User: The target is PBS lyase from Methanomicrobiales, possibly one domain of it, and the binder is a nanobody. Both are numbered sequentially along the chain shown.
Target: MPTKIQRGDEMPKASPEKERIEYLISLLRVSDIDTRWRAARTLAGLGDIALSPLLSRVYDDDDNVRLLSIWALGRMGDLRAADAVSRCRDDDNHFVKMASEGAVSRLSR
Starting nanobody: QVQLQESGGGLVQPGGSLRLSCAASGTTLSIFAMGWYRQAPGKERELVASIDHDGRTKYAESVEGRFTISRDNVKNTLYLQMNSLKPEDTAMYYCRDVVEDSWGQGTQVTVSS

A model of the two together, with the target as the first chain:
């Protein structure tokens, strides 16, 4: 039975877990302080499935996204993030540098 | 562990002022995000004011213009200056580390004639 042909610009739907992670990352740049940090804590608690998505955000143009992603990586405690967060100590933003120092310290424990 | 400790509450007449303080024992207050919350009897805990690392603030509509959140990183202390107090401000006030989601024990503010 032939199925209706979808247009070529439609992509496969992301898994509910992947959609949730992408949504949480989108909250890291919102103006609401409580919302940003609740999202960061939630991402850190997701563990392995959030590792690569968070690593991809440590060079984001938005300094809050960088800051909270680096913080979440340190909180997550996965040593696979160690090199990336250590390089973020060179960030131009003072608070991102501080978050990077904290994440390095947390991962060293 | 960080233990947050509030002080400065008390009984005050309508129109009066109080300044609440919050200090952490054993470590520094979060430089990234701190807040003041309050809970009146029989009500849910609500945001009063929060402050992030850039000094950006958010206030509940009911307190805007009357309350000021501030942070002194040298003294490792978070403040809430409360002016023009109203009976509706009567509540237990809590300091919160928004980053770690940790809370102090609270300090009572009672505004009464």
């Amino acid at each position: 039975m032939p199925t209706k042909i979808q247009r070529g610009d439609e992509m496969p739907k992301a898994s509910p877990e992947k959609e949730r992670i992408e949504y949480l990352i989108s909250l890291l740049r919102v103006s609401d302080i409580d919302t940003r940090w609740r999202a960061a804590r939630t991402l850190a608690g997701l563990g392995d499935i959030a590792l690569s998505p968070l690593l991809s955000r440590v060079y984001d143009d938005d300094d809050n996204v960088r800051l909270l992603s680096i913080w979440a990586l340190g909180r997550m405690g996965d040593l696979r993030a160690a090199d990336a967060v250590s390089r973020c100590r060179d960030d131009d933003n003072h608070f991102v540098k501080m978050a990077s120092e904290g994440a390095v310290s947390r991962l060293s424990r | 562990q960080v233990q947050l400790q509030e002080s400065g509450g008390g009984l005050v007449q309508p129109g009066g002022s109080l300044r609440l303080s919050c200090a952490a024992s054993g470590t520094t207050l979060s430089i990234f995000a701190m807040g003041w919350y309050r809970q009146a009897p029989g009500k849910e805990r609500e945001l009063v004011a929060s402050i992030d690392h850039d000094g950006r603030t958010k206030y509940a509509e009911s307190v805007e213009g009357r309350f000021t959140i501030s942070r002194d990183n040298v003294k490792n202390t978070l403040y809430l200056q409360m002016n023009s107090l109203k009976p509706e401000d009567t509540a237990m006030y809590y300091c919160r580390d928004v980053v770690e989601d940790s809370w102090g024990q609270g300090t009572q503010v009672t505004v009464s004639s």
No binding was measured here; the structures and the effects of each change all come from a structure prediction model. In trial 1, Asp52Ser is made in CDR2 of the starting design. Does it weaken or strengthen the predicted association with the target?

Advisor: Neither, by the prediction; the starting design stays the best so far. The binder's Asp52 packs against target Ile33 and forms a salt bridge with target Arg36. Ser52 is shorter and uncharged, and has only marginal contact with either. The binder's Lys58 also loses its salt bridge with target Asp32. In return, the binder's Ala33 and Ser50 now pack on target Ile33, which may offset the loss.

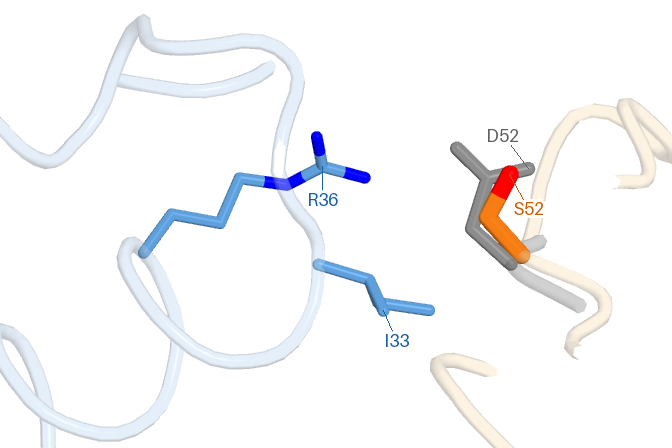
Close-up of Asp52Ser, with the old side chain gray, the new one orange, and target Ile33 and Arg36 blue. Only one of the repeated predictions is pictured each time, with dashes for its possible hydrogen bonds; the description keeps to bonds found in a majority of the models.

User: Trial 2 goes back to the starting design and makes Ile31Val in CDR1. Is the target predicted to be bound less tightly?

Advisor: No, about equally tightly, so nothing is carried forward. Ile31 packs on target Phe95 and Met98, both helix residues. Val31 is also greasy but one carbon smaller, and it keeps only Met98. The binder's Ala33 and Ser50 gain packing on target Ile33. The likely reading is that a slightly smaller hydrophobic side chain is tolerated here.

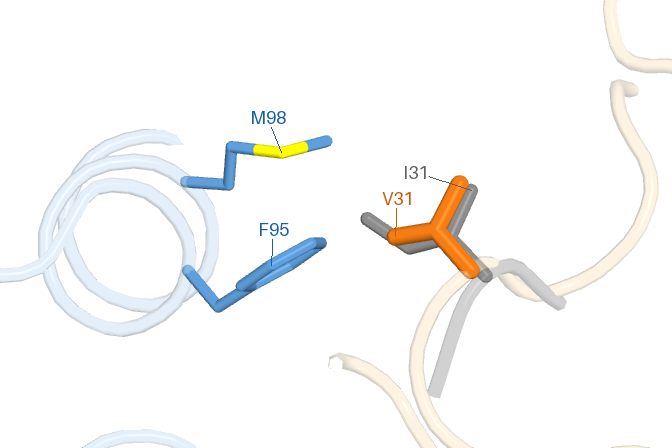
Close-up of Ile31Val beside target Phe95 and Met98.

User: Trial 3 is Ser50Thr in CDR2, again on the starting design. Is the interaction likely to be reinforced?

Advisor: No, it is predicted to be left as it is. Ser50 sits at the edge of target Ile33 with little real contact. Thr50 adds a methyl group and does pack on that isoleucine, but the extra contact brings no predicted gain. One small hydrophobic touch is probably too little to matter.

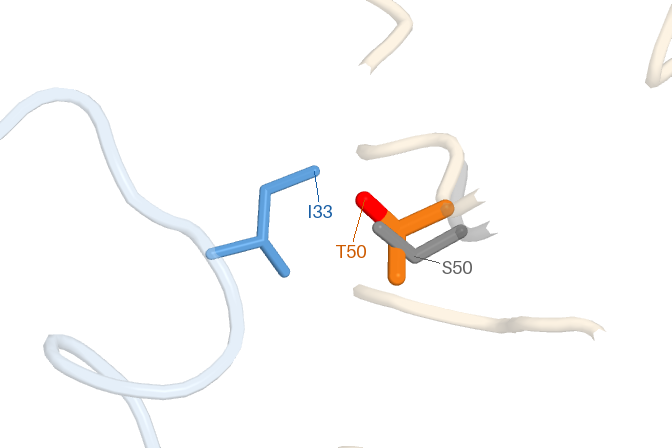
Close-up of Ser50Thr beside target Ile33.

User: In trial 4, the starting design takes Arg56His, also in CDR2. Helps, hurts, or neutral?

Advisor: Helps, according to the prediction, and Arg56His is carried forward. The contacts don't say why. Arg56 only grazes target Ile33, and His56 does the same. The change swaps a long, charged side chain for a shorter aromatic one, but no new partner on the target appears.

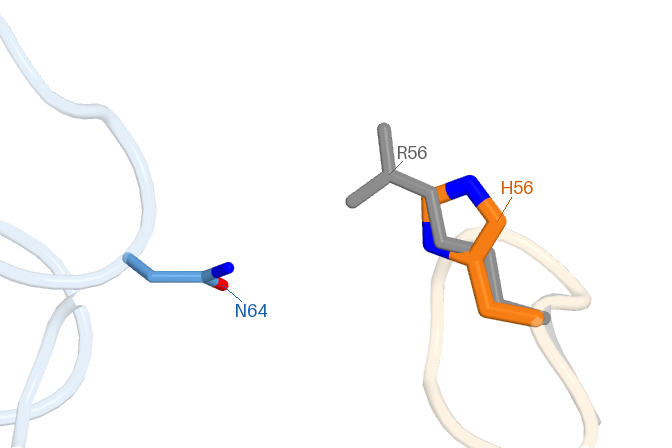
Close-up of Arg56His, with target Asn64 drawn.

User: Trial 5 adds Val99Tyr, in CDR3, to the best design so far, which now has His56. Does that make the binder stickier to the target?

Advisor: No, far less sticky by the prediction. Val99 packs on target Trp37 and Trp71, while its backbone hydrogen-bonds to target Arg41. With Tyr99, the model no longer settles on a reliable placement, so there are no new contacts to interpret. Tyrosine is much larger than valine, and the likely problem is a lack of room between the surfaces.

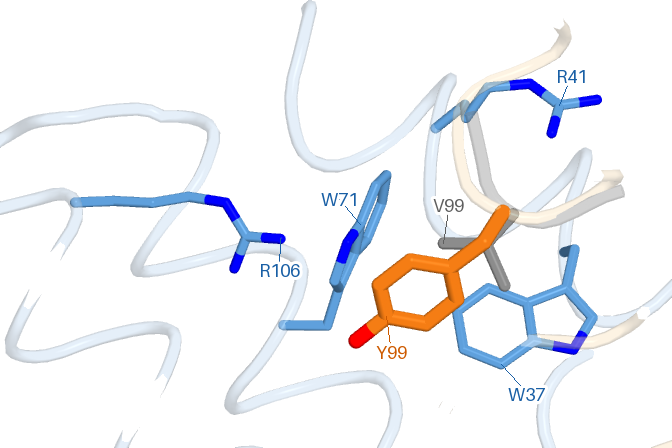
Close-up of Val99Tyr, with target Trp37, Arg41, Trp71 and Arg106.

User: Tyr99 is dropped and His56 stays. Trial 6 makes His53Gln in CDR2. How would you characterise the binding outcome?

Advisor: Improved binding is predicted, so Gln53 joins His56 in the best design so far. His53 hydrogen-bonds to target Asn64 and packs on target Leu67 and Phe95. Gln53 keeps all three contacts. It is therefore a good substitute, being polar yet long enough to pack, but the contact list doesn't explain why it should be better.

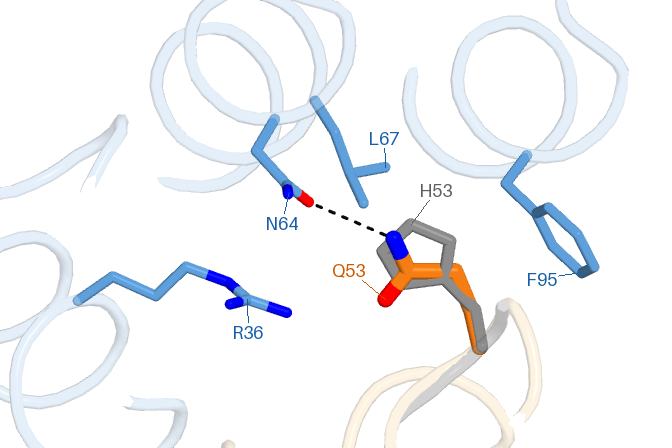
Close-up of His53Gln, with target Arg36, Asn64, Leu67 and Phe95.

User: Trial 7 returns to position 99 with Val99Phe, on the design carrying His56 and Gln53. Does it weaken or strengthen the predicted association?

Advisor: It weakens it greatly. Val99 has the same role as before: packing on target Trp37 and Trp71, with a backbone hydrogen bond to target Arg41. Phe99 again leaves the model without a dependable pose. Phenylalanine lacks tyrosine's hydroxyl, so that group can't be the whole problem; the bulk of the ring is the likelier cause.

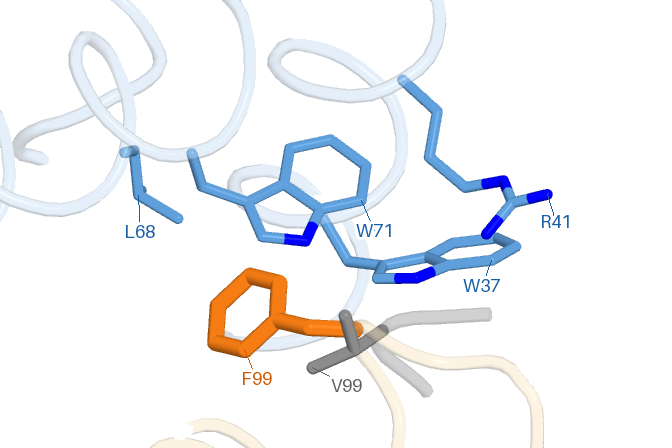
Close-up of Val99Phe, with target Trp37, Arg41, Leu68 and Trp71.

User: Trial 8 tries Ile51Phe in CDR2 of the same best design. Will the target be bound less tightly?

Advisor: Yes, far less tightly, the model predicts. Residue 51 hardly meets the target, before or after: both side chains only skim target Ile33. The differences lie around it. The binder's Ile31 loses target Phe95, and its Asp52 loses target Ile33, while Ala33, Tyr37 and Val98 of the binder pick up contacts with target Ile33 or Asp34. The larger ring probably shifts the binder's own loops.

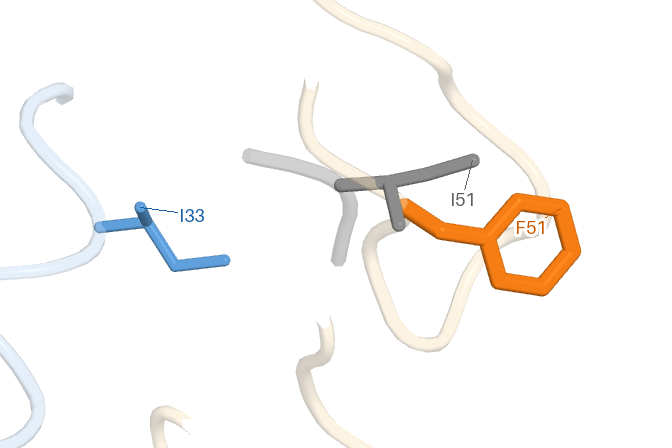
Close-up of Ile51Phe beside target Ile33.

User: Trial 9 puts Ser50Phe into the best design so far, still the one with His56 and Gln53. Is the interaction likely to be reinforced?

Advisor: No, it is likely to be badly undermined. Ser50 lies at the margin of target Ile33, and Phe50 gives no trustworthy pose. Threonine was predicted to be harmless here, so a little extra size is acceptable; a whole aromatic ring is probably too much.

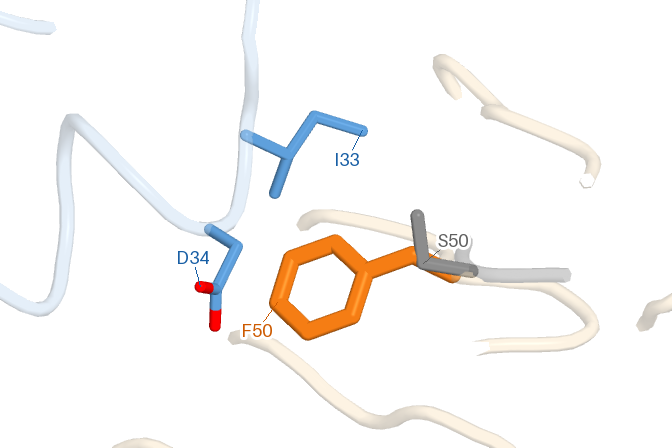
Close-up of Ser50Phe, with target Ile33 and Asp34.

User: For trial 10, the change is Asp101Val, at the end of CDR3. Rate it: helps, hurts, or neutral?

Advisor: Hurts, and by a large predicted margin. Asp101 packs against target Arg41, an acid next to a base. Val101 has no charge to offer that arginine, and the model finds no convincing pose for the variant. Losing the favorable charge pairing is a plausible reason.

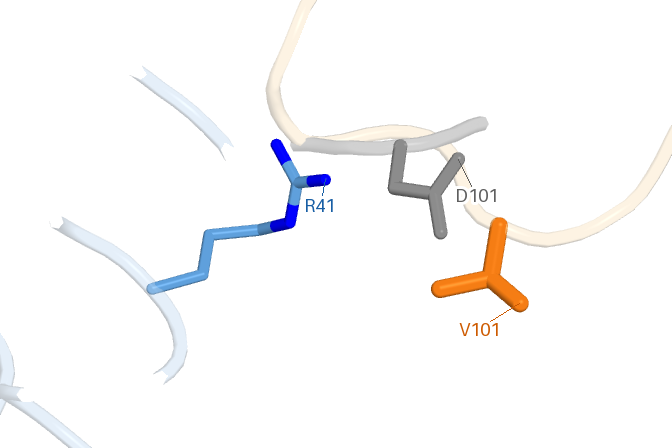
Asp101Val laid onto the earlier design's pose, near target Arg41.

User: Trial 11 repeats Ile31Val, this time with His56 and Gln53 present. Does it now make the binder stickier?

Advisor: No, about equally sticky by the prediction, so Ile31 stays. As in the starting design, isoleucine packs on target Phe95 and Met98, and valine keeps only Met98. The tolerance seen earlier appears to hold in this new background.

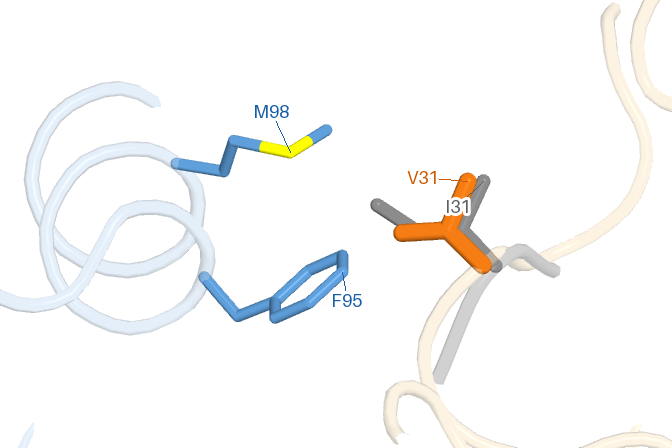
Close-up of Ile31Val in the design with His56 and Gln53, beside target Phe95 and Met98.

User: Trial 12 makes Val98Asn in CDR3 of that same best design. What is the binding outcome?

Advisor: Impaired binding is predicted. Val98 packs on target Trp37, and its backbone hydrogen-bonds to target Arg41. Asn98 keeps the backbone bond, which doesn't depend on the side chain, but loses the tryptophan. A polar amide is probably a poorer match for that aromatic surface than valine.

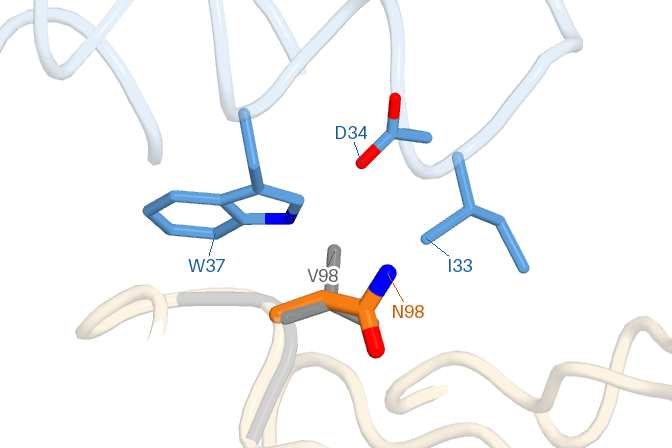
Close-up of Val98Asn, with target Ile33, Asp34 and Trp37.

User: In trial 13, the carried Gln53 becomes leucine: Gln53Leu. Does the association weaken or strengthen?

Advisor: It weakens greatly in the prediction. Gln53 hydrogen-bonds to target Asn64 and packs on target Leu67 and Phe95. Leu53 keeps Leu67 and gains target Trp37, but it can't make the hydrogen bond, and Phe95 is lost. Nearby, the binder's Ile31 loses both Phe95 and Met98, and its Phe32 loses Trp37. Leaving Asn64 without a polar partner is a likely part of the cost.

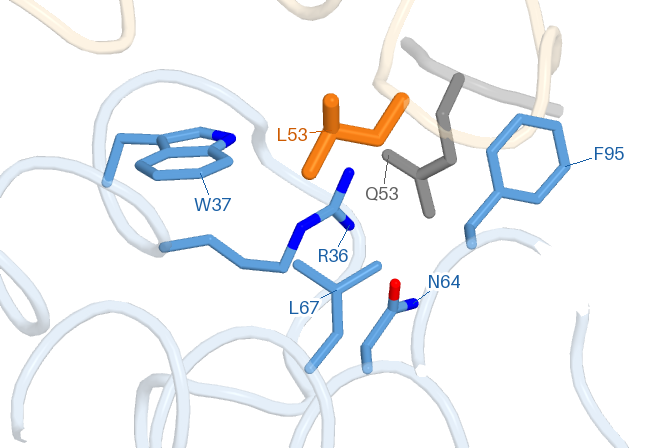
Close-up of Gln53Leu, with target Arg36, Trp37, Asn64, Leu67 and Phe95.

User: Gln53 is kept, then, along with His56. Trial 14 makes Ser50Asp. Will the target be bound less tightly?

Advisor: No, more tightly, by the prediction, and Asp50 is carried forward with Gln53 and His56. Ser50 has little contact with target Ile33; Asp50 packs on it, and the binder's Val98 now reaches it too. Since Thr50 also packed there without benefit, that contact alone is unlikely to be the reason. The negative charge may help, though no charged partner for it shows up.

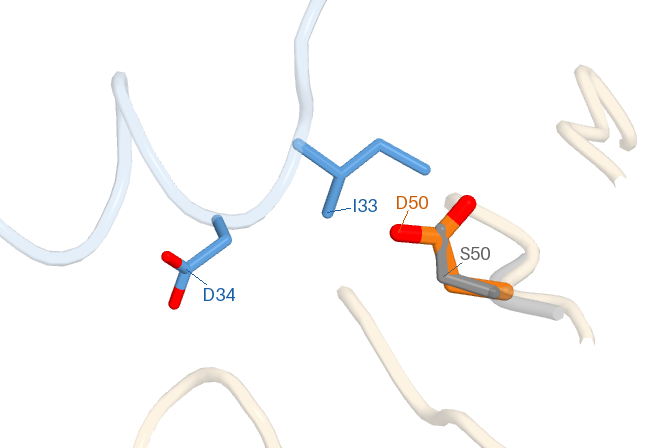
Close-up of Ser50Asp, with target Ile33 and Asp34.

User: Trial 15 builds on those three changes with Ala33Leu in CDR1. Is the interaction likely to be reinforced?

Advisor: No, the model expects it to be severely undermined. Ala33 packs on target Trp37. Leu33 keeps that and adds target Ile33, yet the surroundings suffer: the binder's Asp50 loses Ile33, and the salt bridges from its Lys58 to target Asp32 and from its Arg96 to target Asp34 both disappear. The larger side chain probably pushes the neighboring loops out of place.

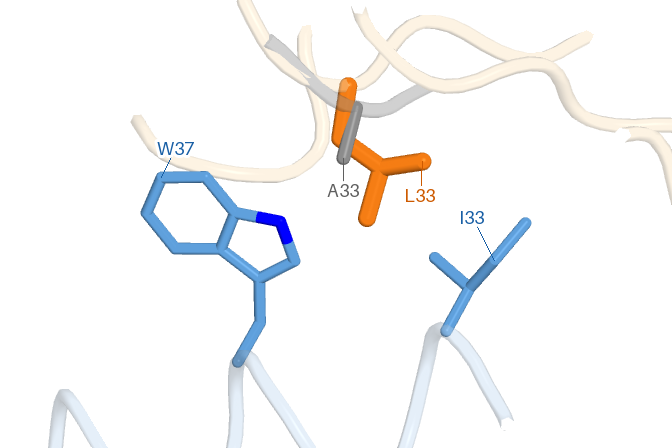
Close-up of Ala33Leu, with target Ile33 and Trp37.

User: Trial 16 makes Ile31Ser on the best design so far, with Ala33 intact. Helps, hurts, or neutral?

Advisor: Neutral, as predicted. Ile31 packs on target Phe95 and Met98; Ser31 is small and polar and holds no lasting contact with the target. The binder's Ala33 also loses target Trp37. That so much lost packing costs nothing suggests that position 31 contributes little to the prediction.

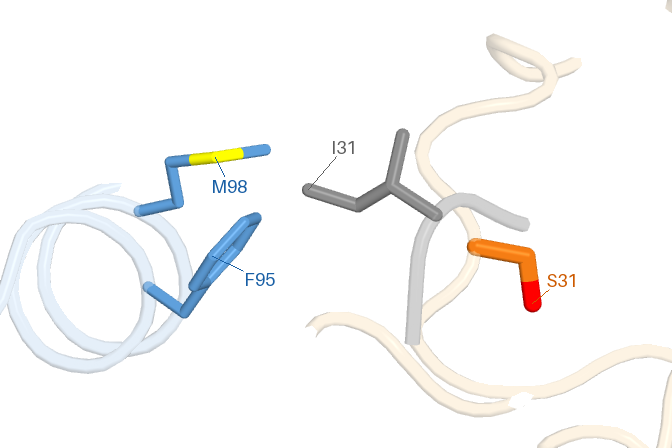
Close-up of Ile31Ser, with target Phe95 and Met98.

User: Trial 17 is Arg96Gly, at the start of CDR3. Does it make the binder stickier to the target?

Advisor: No, far less sticky in the prediction. Arg96 forms a salt bridge with target Asp34, though it also sits near the like-charged target Arg41. Gly96 has no side chain to pair with the aspartate, and the model can't place the variant reliably. The lost salt bridge probably outweighs any relief from the nearby arginine.

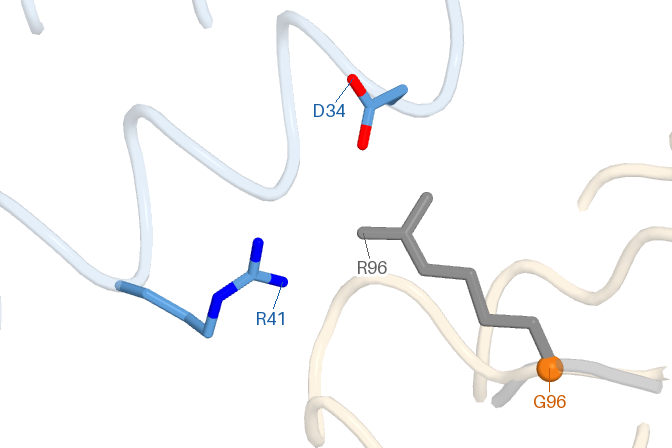
Arg96Gly laid onto the earlier design's pose, near target Asp34 and Arg41.

User: Trial 18 replaces the carried Asp50 with leucine: Asp50Leu. How does binding come out?

Advisor: Impaired, the model predicts. Asp50 packs on target Ile33, and so does Leu50, but the binder's Val98 loses its contact with that residue. Leucine is similar in size to aspartate but greasy and uncharged, so the acid's polarity or charge probably matters more here than touching Ile33.

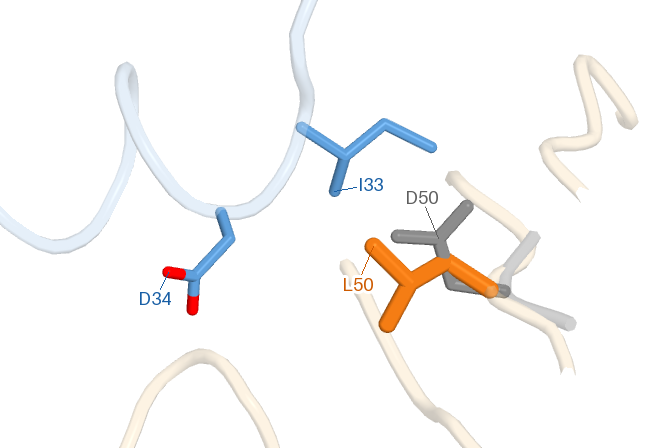
Close-up of Asp50Leu, with target Ile33 and Asp34.

User: Which design is the overall best, and what does this target want from a binder?

Advisor: The best is the design from trial 14, with Arg56His, His53Gln and Ser50Asp. It is predicted to bind far better than the starting design.
Final nanobody: QVQLQESGGGLVQPGGSLRLSCAASGTTLSIFAMGWYRQAPGKERELVADIDQDGHTKYAESVEGRFTISRDNVKNTLYLQMNSLKPEDTAMYYCRDVVEDSWGQGTQVTVSS

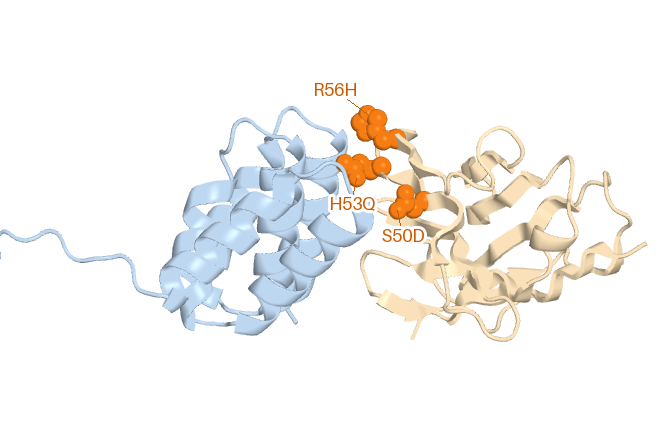
The whole final complex, target pale blue and binder pale orange, with the side chains that differ from the start as orange spheres.

The predictions favor a compact, partly greasy CDR3 centered on target Trp37. Valine suits position 98, where asparagine loses the tryptophan, and position 99, where both large aromatics fail. Around it, charges should be matched: Arg96 faces target Asp34 and Asp101 faces target Arg41, and neither tested replacement is tolerated. Glu100 pairs with target Arg75, and Lys58 with target Asp32, but neither was varied.

In CDR2, position 53 wants a polar side chain that can reach target Asn64 and still pack on Leu67 and Phe95; glutamine does best, and leucine fails. Position 50 favors aspartate over serine, leucine or phenylalanine. Histidine is favored at 56, for reasons the contacts don't show. The Asp52 salt bridge looked dispensable in the starting design.

In CDR1, keep Ala33 small. Position 31 is forgiving, accepting isoleucine, valine or serine, while Phe32 packs widely on the target's helices but was never tested. Above all, avoid adding bulk at 33, 50, 51 or 99: a new contact is no gain if the loops around it have to move.